Substitutions in a nanobody against an aspartyl protease

The target is an aspartyl protease, or possibly one domain of it: MGLLYIQGTVTGPTGEQDTLQFLLDTGVIYTVLPLETWRKIRLKPQRSICCRLSDGTVLARKVAECHIRVTQGNRSTPVVLGEQNDEALLGMVTLEELGMVMNILTRRIQPLRMIIA

The starting binder is a nanobody, with both chains numbered sequentially: QVQLVESGGGSVQAGGSLRLSCAASGNVSSIYQMGWFRQAPGKEREGVAALLLSRNLGYYADSVKGRFTVSLDNAKNTVYLQMNSLKPEDTALYYCAALSLSPRIFPPGGPENIYWGQGTQVTVSA

Computed backbone of the complex, before any changes:
């Protein structure tokens, strides 16, 4: 299966921005920002969540809200504050907030209304 | 960590109907979408129908729109594919698939969280 990427710009609470290529092909729940990105845009941890890995391991991760803009729209979204070597991942929560869905039949990101047409 | 078991395949004459079932077990709360794929001999596997669980919303390949319906029984963790007006071209091995949402904390290129069933044969005779 091919890898899917979507470009997005994230903006922090003081106005700093970073533009990233987000990987979408993994089915993650929350969007993940790389360490350098959320430091650059000055995000601060607001809460913690528990993440379950595929092997059953449970980890605690820090979460913040930031603004994300993609070609298809923009909005505030929860993001996991990535650690060293974490890459940019676009999560299903953010996609649905933008009115988008991964079409698993075609492996494409589409507006939700286009899937039901 | 998700297991899928299909059933309901069989033989039917053109114009007939079949209903396939896909029972999910294991970490079912992590499932984001479930779908049906099919593979005829000598052809590539193709997507047929899928269900976005968060919205209980079905969507379909053009070749089956209006003839197939996907639905969910939450109490049984089972997705159905109702296949009506079957054609010989629908003959294939049908697979259930589940896209699981799990937190990924590490770089891309890890295993995809797609789980597959064993497949169930559907044969449509003219």
């Amino acid at each position: 299966m091919g890898l899917l990427y979507i470009q997005g710009t994230v903006t922090g609470p003081t106005g700093e921005q970073d533009t990233l290529q987000f990987l979408l092909d993994t089915g993650v729940i929350y969007t993940v920002l790389p360490l350098e990105t959320w430091r650059k845009i000055r995000l601060k941890p607001q809460r913690s969540i528990c993440c379950r890995l595929s092997d059953g391991t449970v980890l605690a991760r820090k979460v913040a809200e930031c603004h994300i803009r993609v070609t298809q729209g923009n909005r505030s979204t929860p993001v996991v504050l990535g650690e060293q070597n974490d890459e940019a991942l676009l999560g299903m929560v953010t996609l649905e907030e933008l009115g988008m869905v991964m079409n698993i039949l075609t492996r494409r990101i589409q507006p939700l209304r286009m899937i039901i047409a | 960590q998700v297991q899928l078991v299909e059933s309901g395949g069989g033989s039917v004459q053109a114009g007939g109907s079949l209903r396939l079932s896909c029972a999910a077990s294991g970490n079912v709360s992590s499932i984001y979408q479930m779908g049906w794929f099919r593979q005829a001999p000598g052809k590539e596997r193709e997507g047929v129908a899928a269900l976005l669980l968060s919205r209980n919303l079905g969507y379909y390949a053009d070749s089956v729109k209006g003839r197939f319906t996907v639905s969910l029984d939450n109490a049984k963790n089972t997705v159905y594919l109702q296949m009506n007006s079957l054609k010989p071209e629908d003959t294939a091995l049908y697979y259930c698939a589940a896209l699981s949402l799990s937190p990924r904390i590490f770089p891309p290129g890890g295993p995809e969280n797609i789980y597959w069933g064993q497949g169930t044969q559907v044969t449509v005779s003219a």

All structures and binding effects here are predicted by computation, and none is measured.

The first trial, N27E + S100R, is predicted to be neutral. Binder position 27 in CDR1 has no stable contact as either residue, and position 100 in CDR3 merely goes from grazing target G27 to grazing T26. Neither new charge finds a partner, and the starting design remains the current lead.

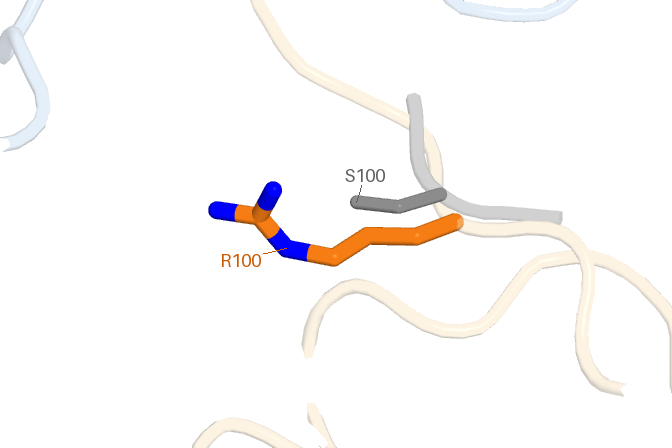
S100R, with the old side chain gray and the new one orange; target residues, blue in close-ups, are too distant to be drawn here. Dashes in these pictures mark polar contacts in a single prediction; the discussion ignores those that don't recur across predictions.

Y32E + G35E, in CDR1, is predicted to bind far worse and is discarded. Binder Y32 rests against target M92 and E96 and hydrogen-bonds to E96, while G35 skims target I104. The variant has no reliable docked structure. Placing one carboxylate near an acid and another beside a hydrophobic residue could be costly, though either substitution might be responsible.

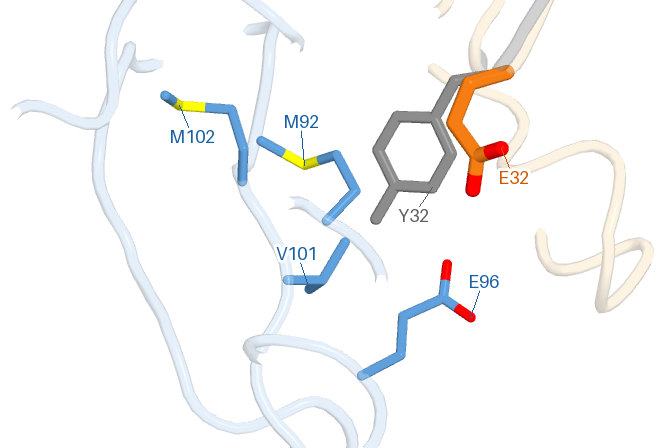
Y32E, with the variant laid onto the earlier pose, near target M92, E96, V101 and M102.

F106Y leaves predicted binding about the same. Both rings at this CDR3 position only brush target L53, D86 and L89, so the hydroxyl seems to add little. Binder L57 loses contact with target L112, and binder I105 with L53. The current lead stands.

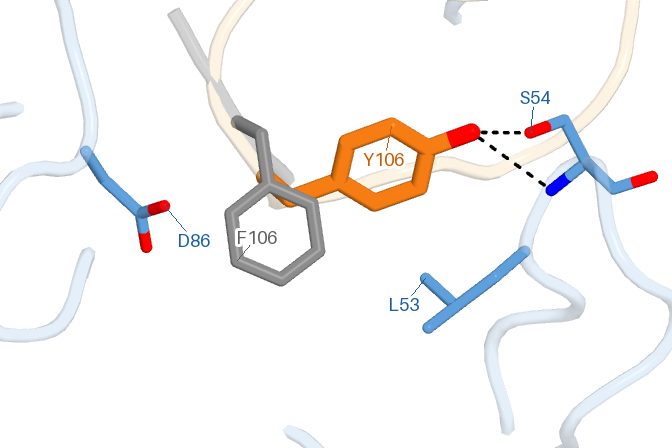
F106Y near target L53, S54 and D86.

L52R is predicted to be strongly deleterious. The leucine in CDR2 lies against target V101, whereas the arginine variant cannot be placed with confidence. A long, charged side chain probably fits this nonpolar spot poorly, and leucine stays.

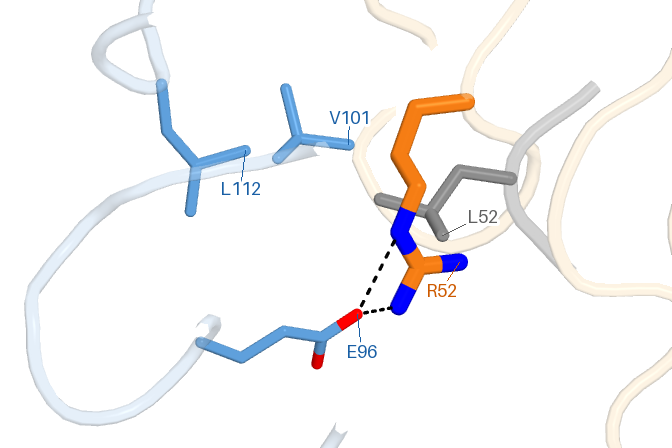
L52R with target E96, V101 and L112.

With L99M, the predicted effect is negligible. This CDR3 leucine touches target I104, and methionine keeps that contact while also reaching T26 and M102. The site seems to accept another flexible hydrophobic residue, but the wider reach brings no advantage and is not carried forward.

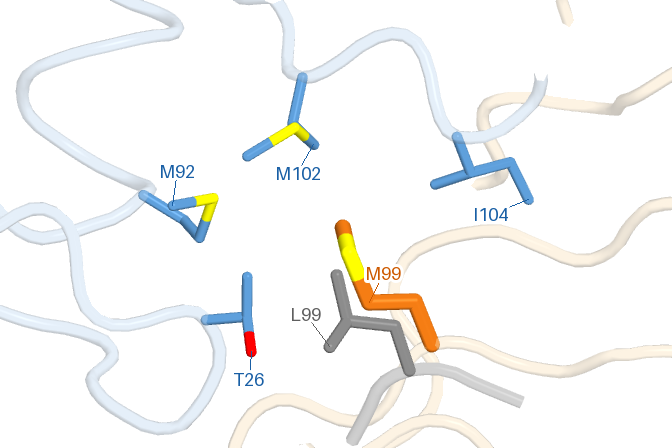
L99M among target T26, M92, M102 and I104.

P108S + P111D, both in CDR3, is predicted to boost binding and becomes the current lead. Binder P108 only grazed target L89, and P111 had no lasting partner. Now S108 hydrogen-bonds to target D25 through both backbone and side chain and sits against G27, while D111 forms a salt bridge with target R107. Replacing proline frees a backbone NH, which may suit the acidic D25.

Nearby, binder P103 gains a backbone hydrogen bond with target R52 and binder I105 reaches V32, although binder R104 comes close to the like charge of R52. The loop appears to settle differently, and neither substitution can take the credit alone.

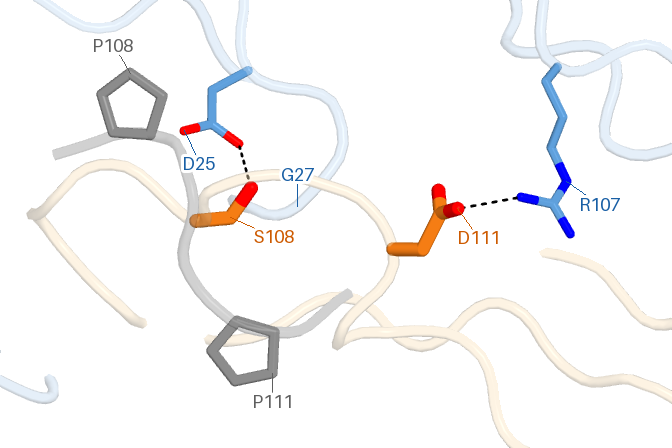
P108S + P111D, with the old binder laid onto the new pose, beside target D25, G27 and R107.

Q33L + P107V is predicted to diminish binding sharply and is dropped. Binder Q33 in CDR1 hydrogen-bonds to the backbone of target M102 and leans on I104, while P107 in CDR3 nestles against target L23, E87 and L89. No dependable pose emerges for the variant. Leucine cannot make the glutamine's hydrogen bond and valine lacks proline's rigidity, so either or both could matter.

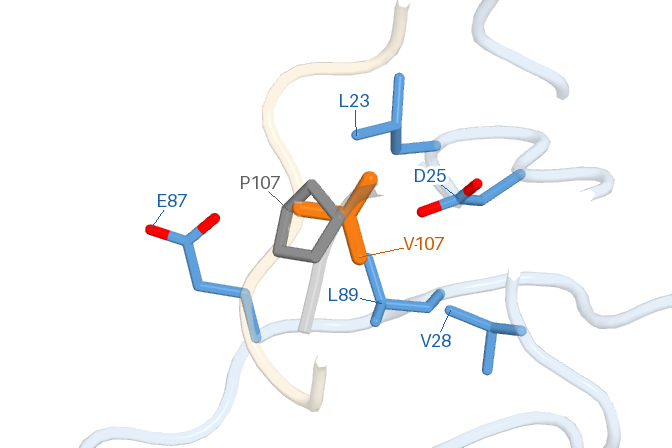
P107V with target L23, D25, V28, E87 and L89.

For Y59F, predicted binding is essentially unchanged. The CDR2 tyrosine covers target N103, L105 and I115 and hydrogen-bonds to the backbone of I104. Phenylalanine loses that bond and trades L105 for V101. Among other small shifts, binder Q33 picks up a hydrogen bond to the same I104 backbone, which may compensate. The hydroxyl looks dispensable, but the current lead keeps its tyrosine.

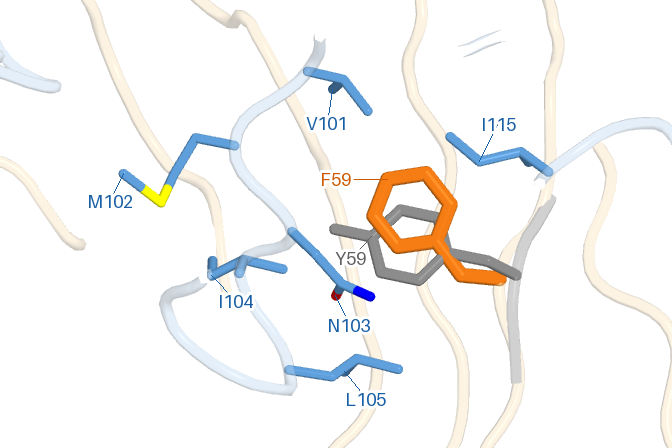
Y59F, with the old binder laid onto the new pose, along target V101 to L105 and I115.

I105V + D111P is predicted to bind worse. Binder I105 fills a site lined by target V32, C51, L53, R61 and V80 and forms a backbone hydrogen bond with R52. The shorter valine retains only C51 and R61. Restoring proline at 111 removes the salt bridge to target R107, and binder P103 and F106 also lose their hold on target R52. Poorer filling and the missing charge are both plausible causes, and neither substitution is kept.

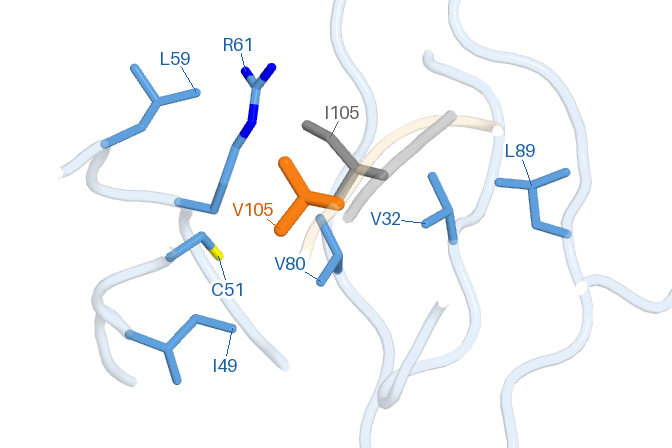
I105V among target V32, I49, C51, L59, R61, V80 and L89.

F106R is predicted to be neutral. In the current lead, binder F106 lies across target R52, L53 and S54. Arginine keeps L53 and makes a salt bridge with target D86, but also approaches the positive R61. These effects may cancel, and phenylalanine remains.

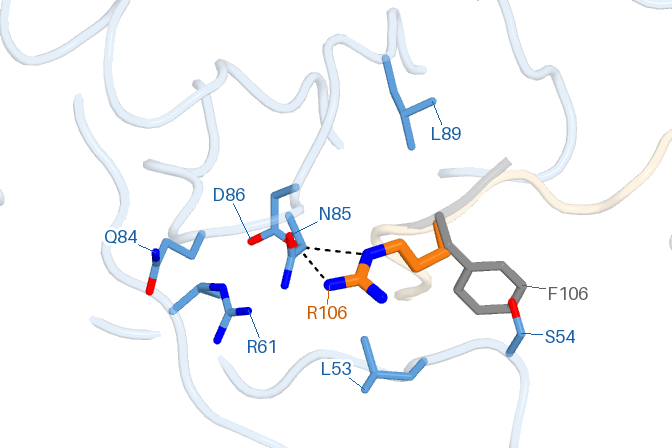
F106R near target L53, S54, R61, D86 and L89.

F106G likewise makes little difference to predicted binding and is not adopted. Glycine replaces the ring's contacts with faint ones to target D25, V28, R52, S54 and L89, and binder P107 slips off L89. With tyrosine, arginine and glycine all tolerated, this side chain probably contributes little.

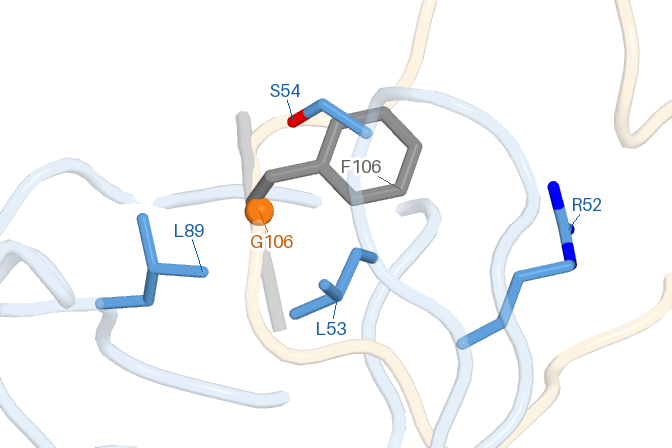
F106G with target R52, L53, S54 and L89.

S102V is predicted to bind about as well as the current lead, which stays. The CDR3 serine has a backbone hydrogen bond with target I29, whereas valine just grazes G27, V28 and I29. Neighbouring binder L101 gains contact with G27, perhaps offsetting the loss.

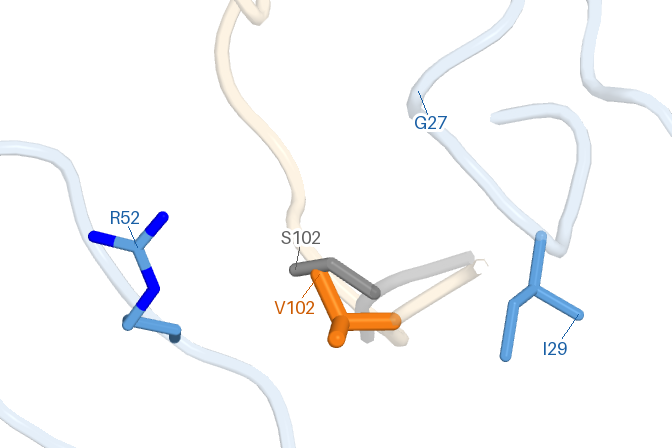
S102V beside target G27, I29 and R52.

S102A + P107Y is predicted to be deleterious and is set aside. Alanine also loses the backbone bond to target I29, and tyrosine finds no stable contact in place of proline's with target L23, E87 and L89. Binder P103 loses its bond to target R52, and binder R104 leaves V28. Since valine is tolerated at 102, the loss of proline is the likelier cause, though it is not tested alone.

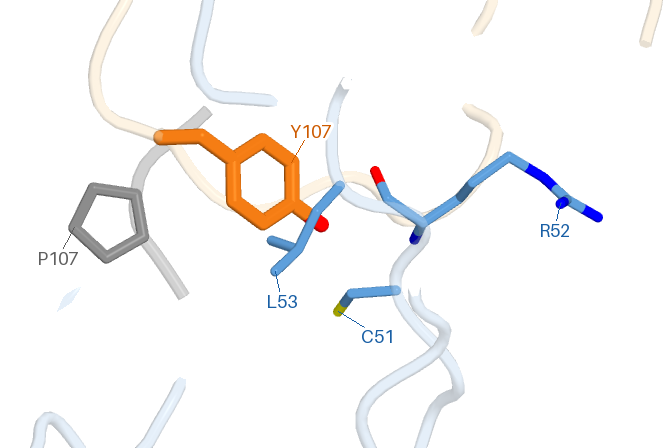
P107Y, with the old binder laid onto the new pose, shown with target C51, R52 and L53.

S108Q is predicted to bind far better and becomes the current lead. Glutamine keeps the backbone hydrogen bond to target D25 but gives up serine's side-chain bond to it and the contact with G27. The gains lie elsewhere: binder R55 in CDR2 forms a salt bridge with target E96, binder S102 makes a backbone bond with G27, and binder L101 touches G27, as it also does in several neutral variants. The interface may seat better overall, but the glutamine's own contacts do not explain so large an effect.

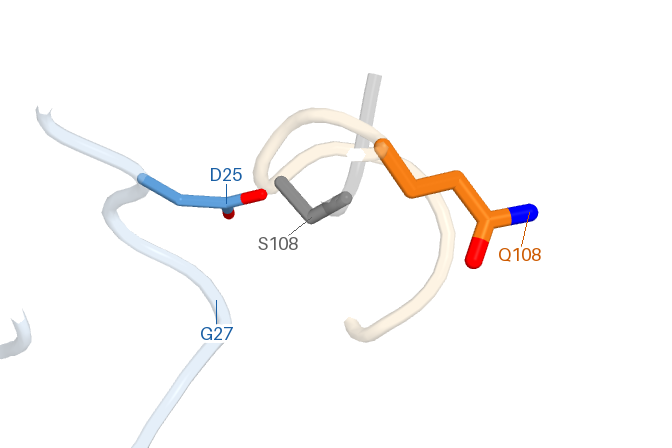
S108Q beside target D25 and G27.

L99P is predicted to diminish binding greatly, so leucine is retained. Proline only skims target T26 and I104, losing leucine's firm contact with I104. Further along CDR3, binder L101 leaves target M92, and binder S102 loses its hydrogen bonds to I29 and R52. Given that methionine is tolerated here, proline's short reach and constrained backbone may well distort the loop.

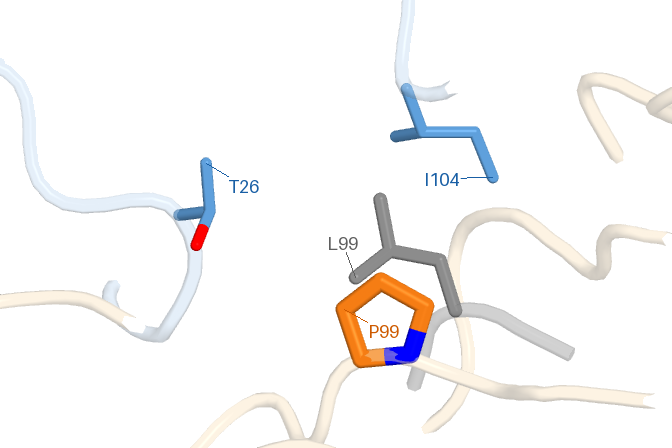
L99P near target T26 and I104.

The best design overall carries P108Q + P111D relative to the start and is predicted to bind far better, with a confidently modelled interface: QVQLVESGGGSVQAGGSLRLSCAASGNVSSIYQMGWFRQAPGKEREGVAALLLSRNLGYYADSVKGRFTVSLDNAKNTVYLQMNSLKPEDTALYYCAALSLSPRIFPQGGDENIYWGQGTQVTVSA

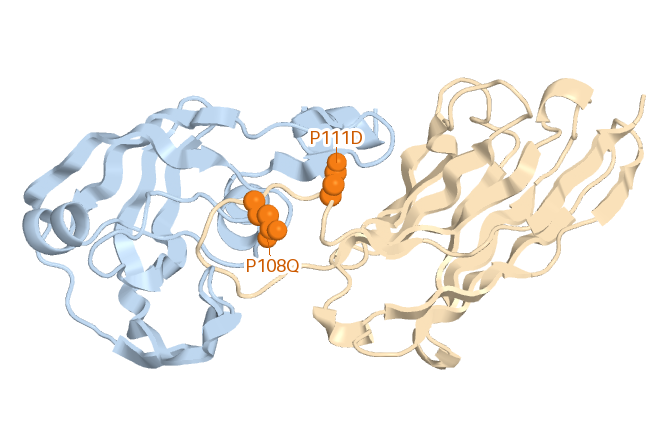
The final complex, with the target pale blue, the binder pale orange and side chains that differ from the start as orange spheres.

Against this target, the predictions favor nonpolar coverage of V101, I104, L105, L112, I115 and I116, supplied by binder F37, A50, L52, L57, Y59 and L99. Position 52 suits leucine, 59 accepts either aromatic residue tried, and 99 takes leucine or methionine. Around that surface, the best design pairs binder Q33 with the backbone of target M102, Y32 with target M92, and binder S54 and R55 with target E96.

In CDR3, the predictions favor backbone hydrogen bonds to target G27, I29 and R52, along with glutamine at 108, whose backbone meets target D25. Isoleucine at 105, proline at 107 and an aspartate at 111 facing target R107 also look worth keeping, although each is changed only in a pair. Binder positions 27, 100 and 106 appear permissive. The predictions argue against arginine at 52, proline at 99, and the combinations that put acids at 32 and 35, remove P107, or shorten I105 while giving up D111.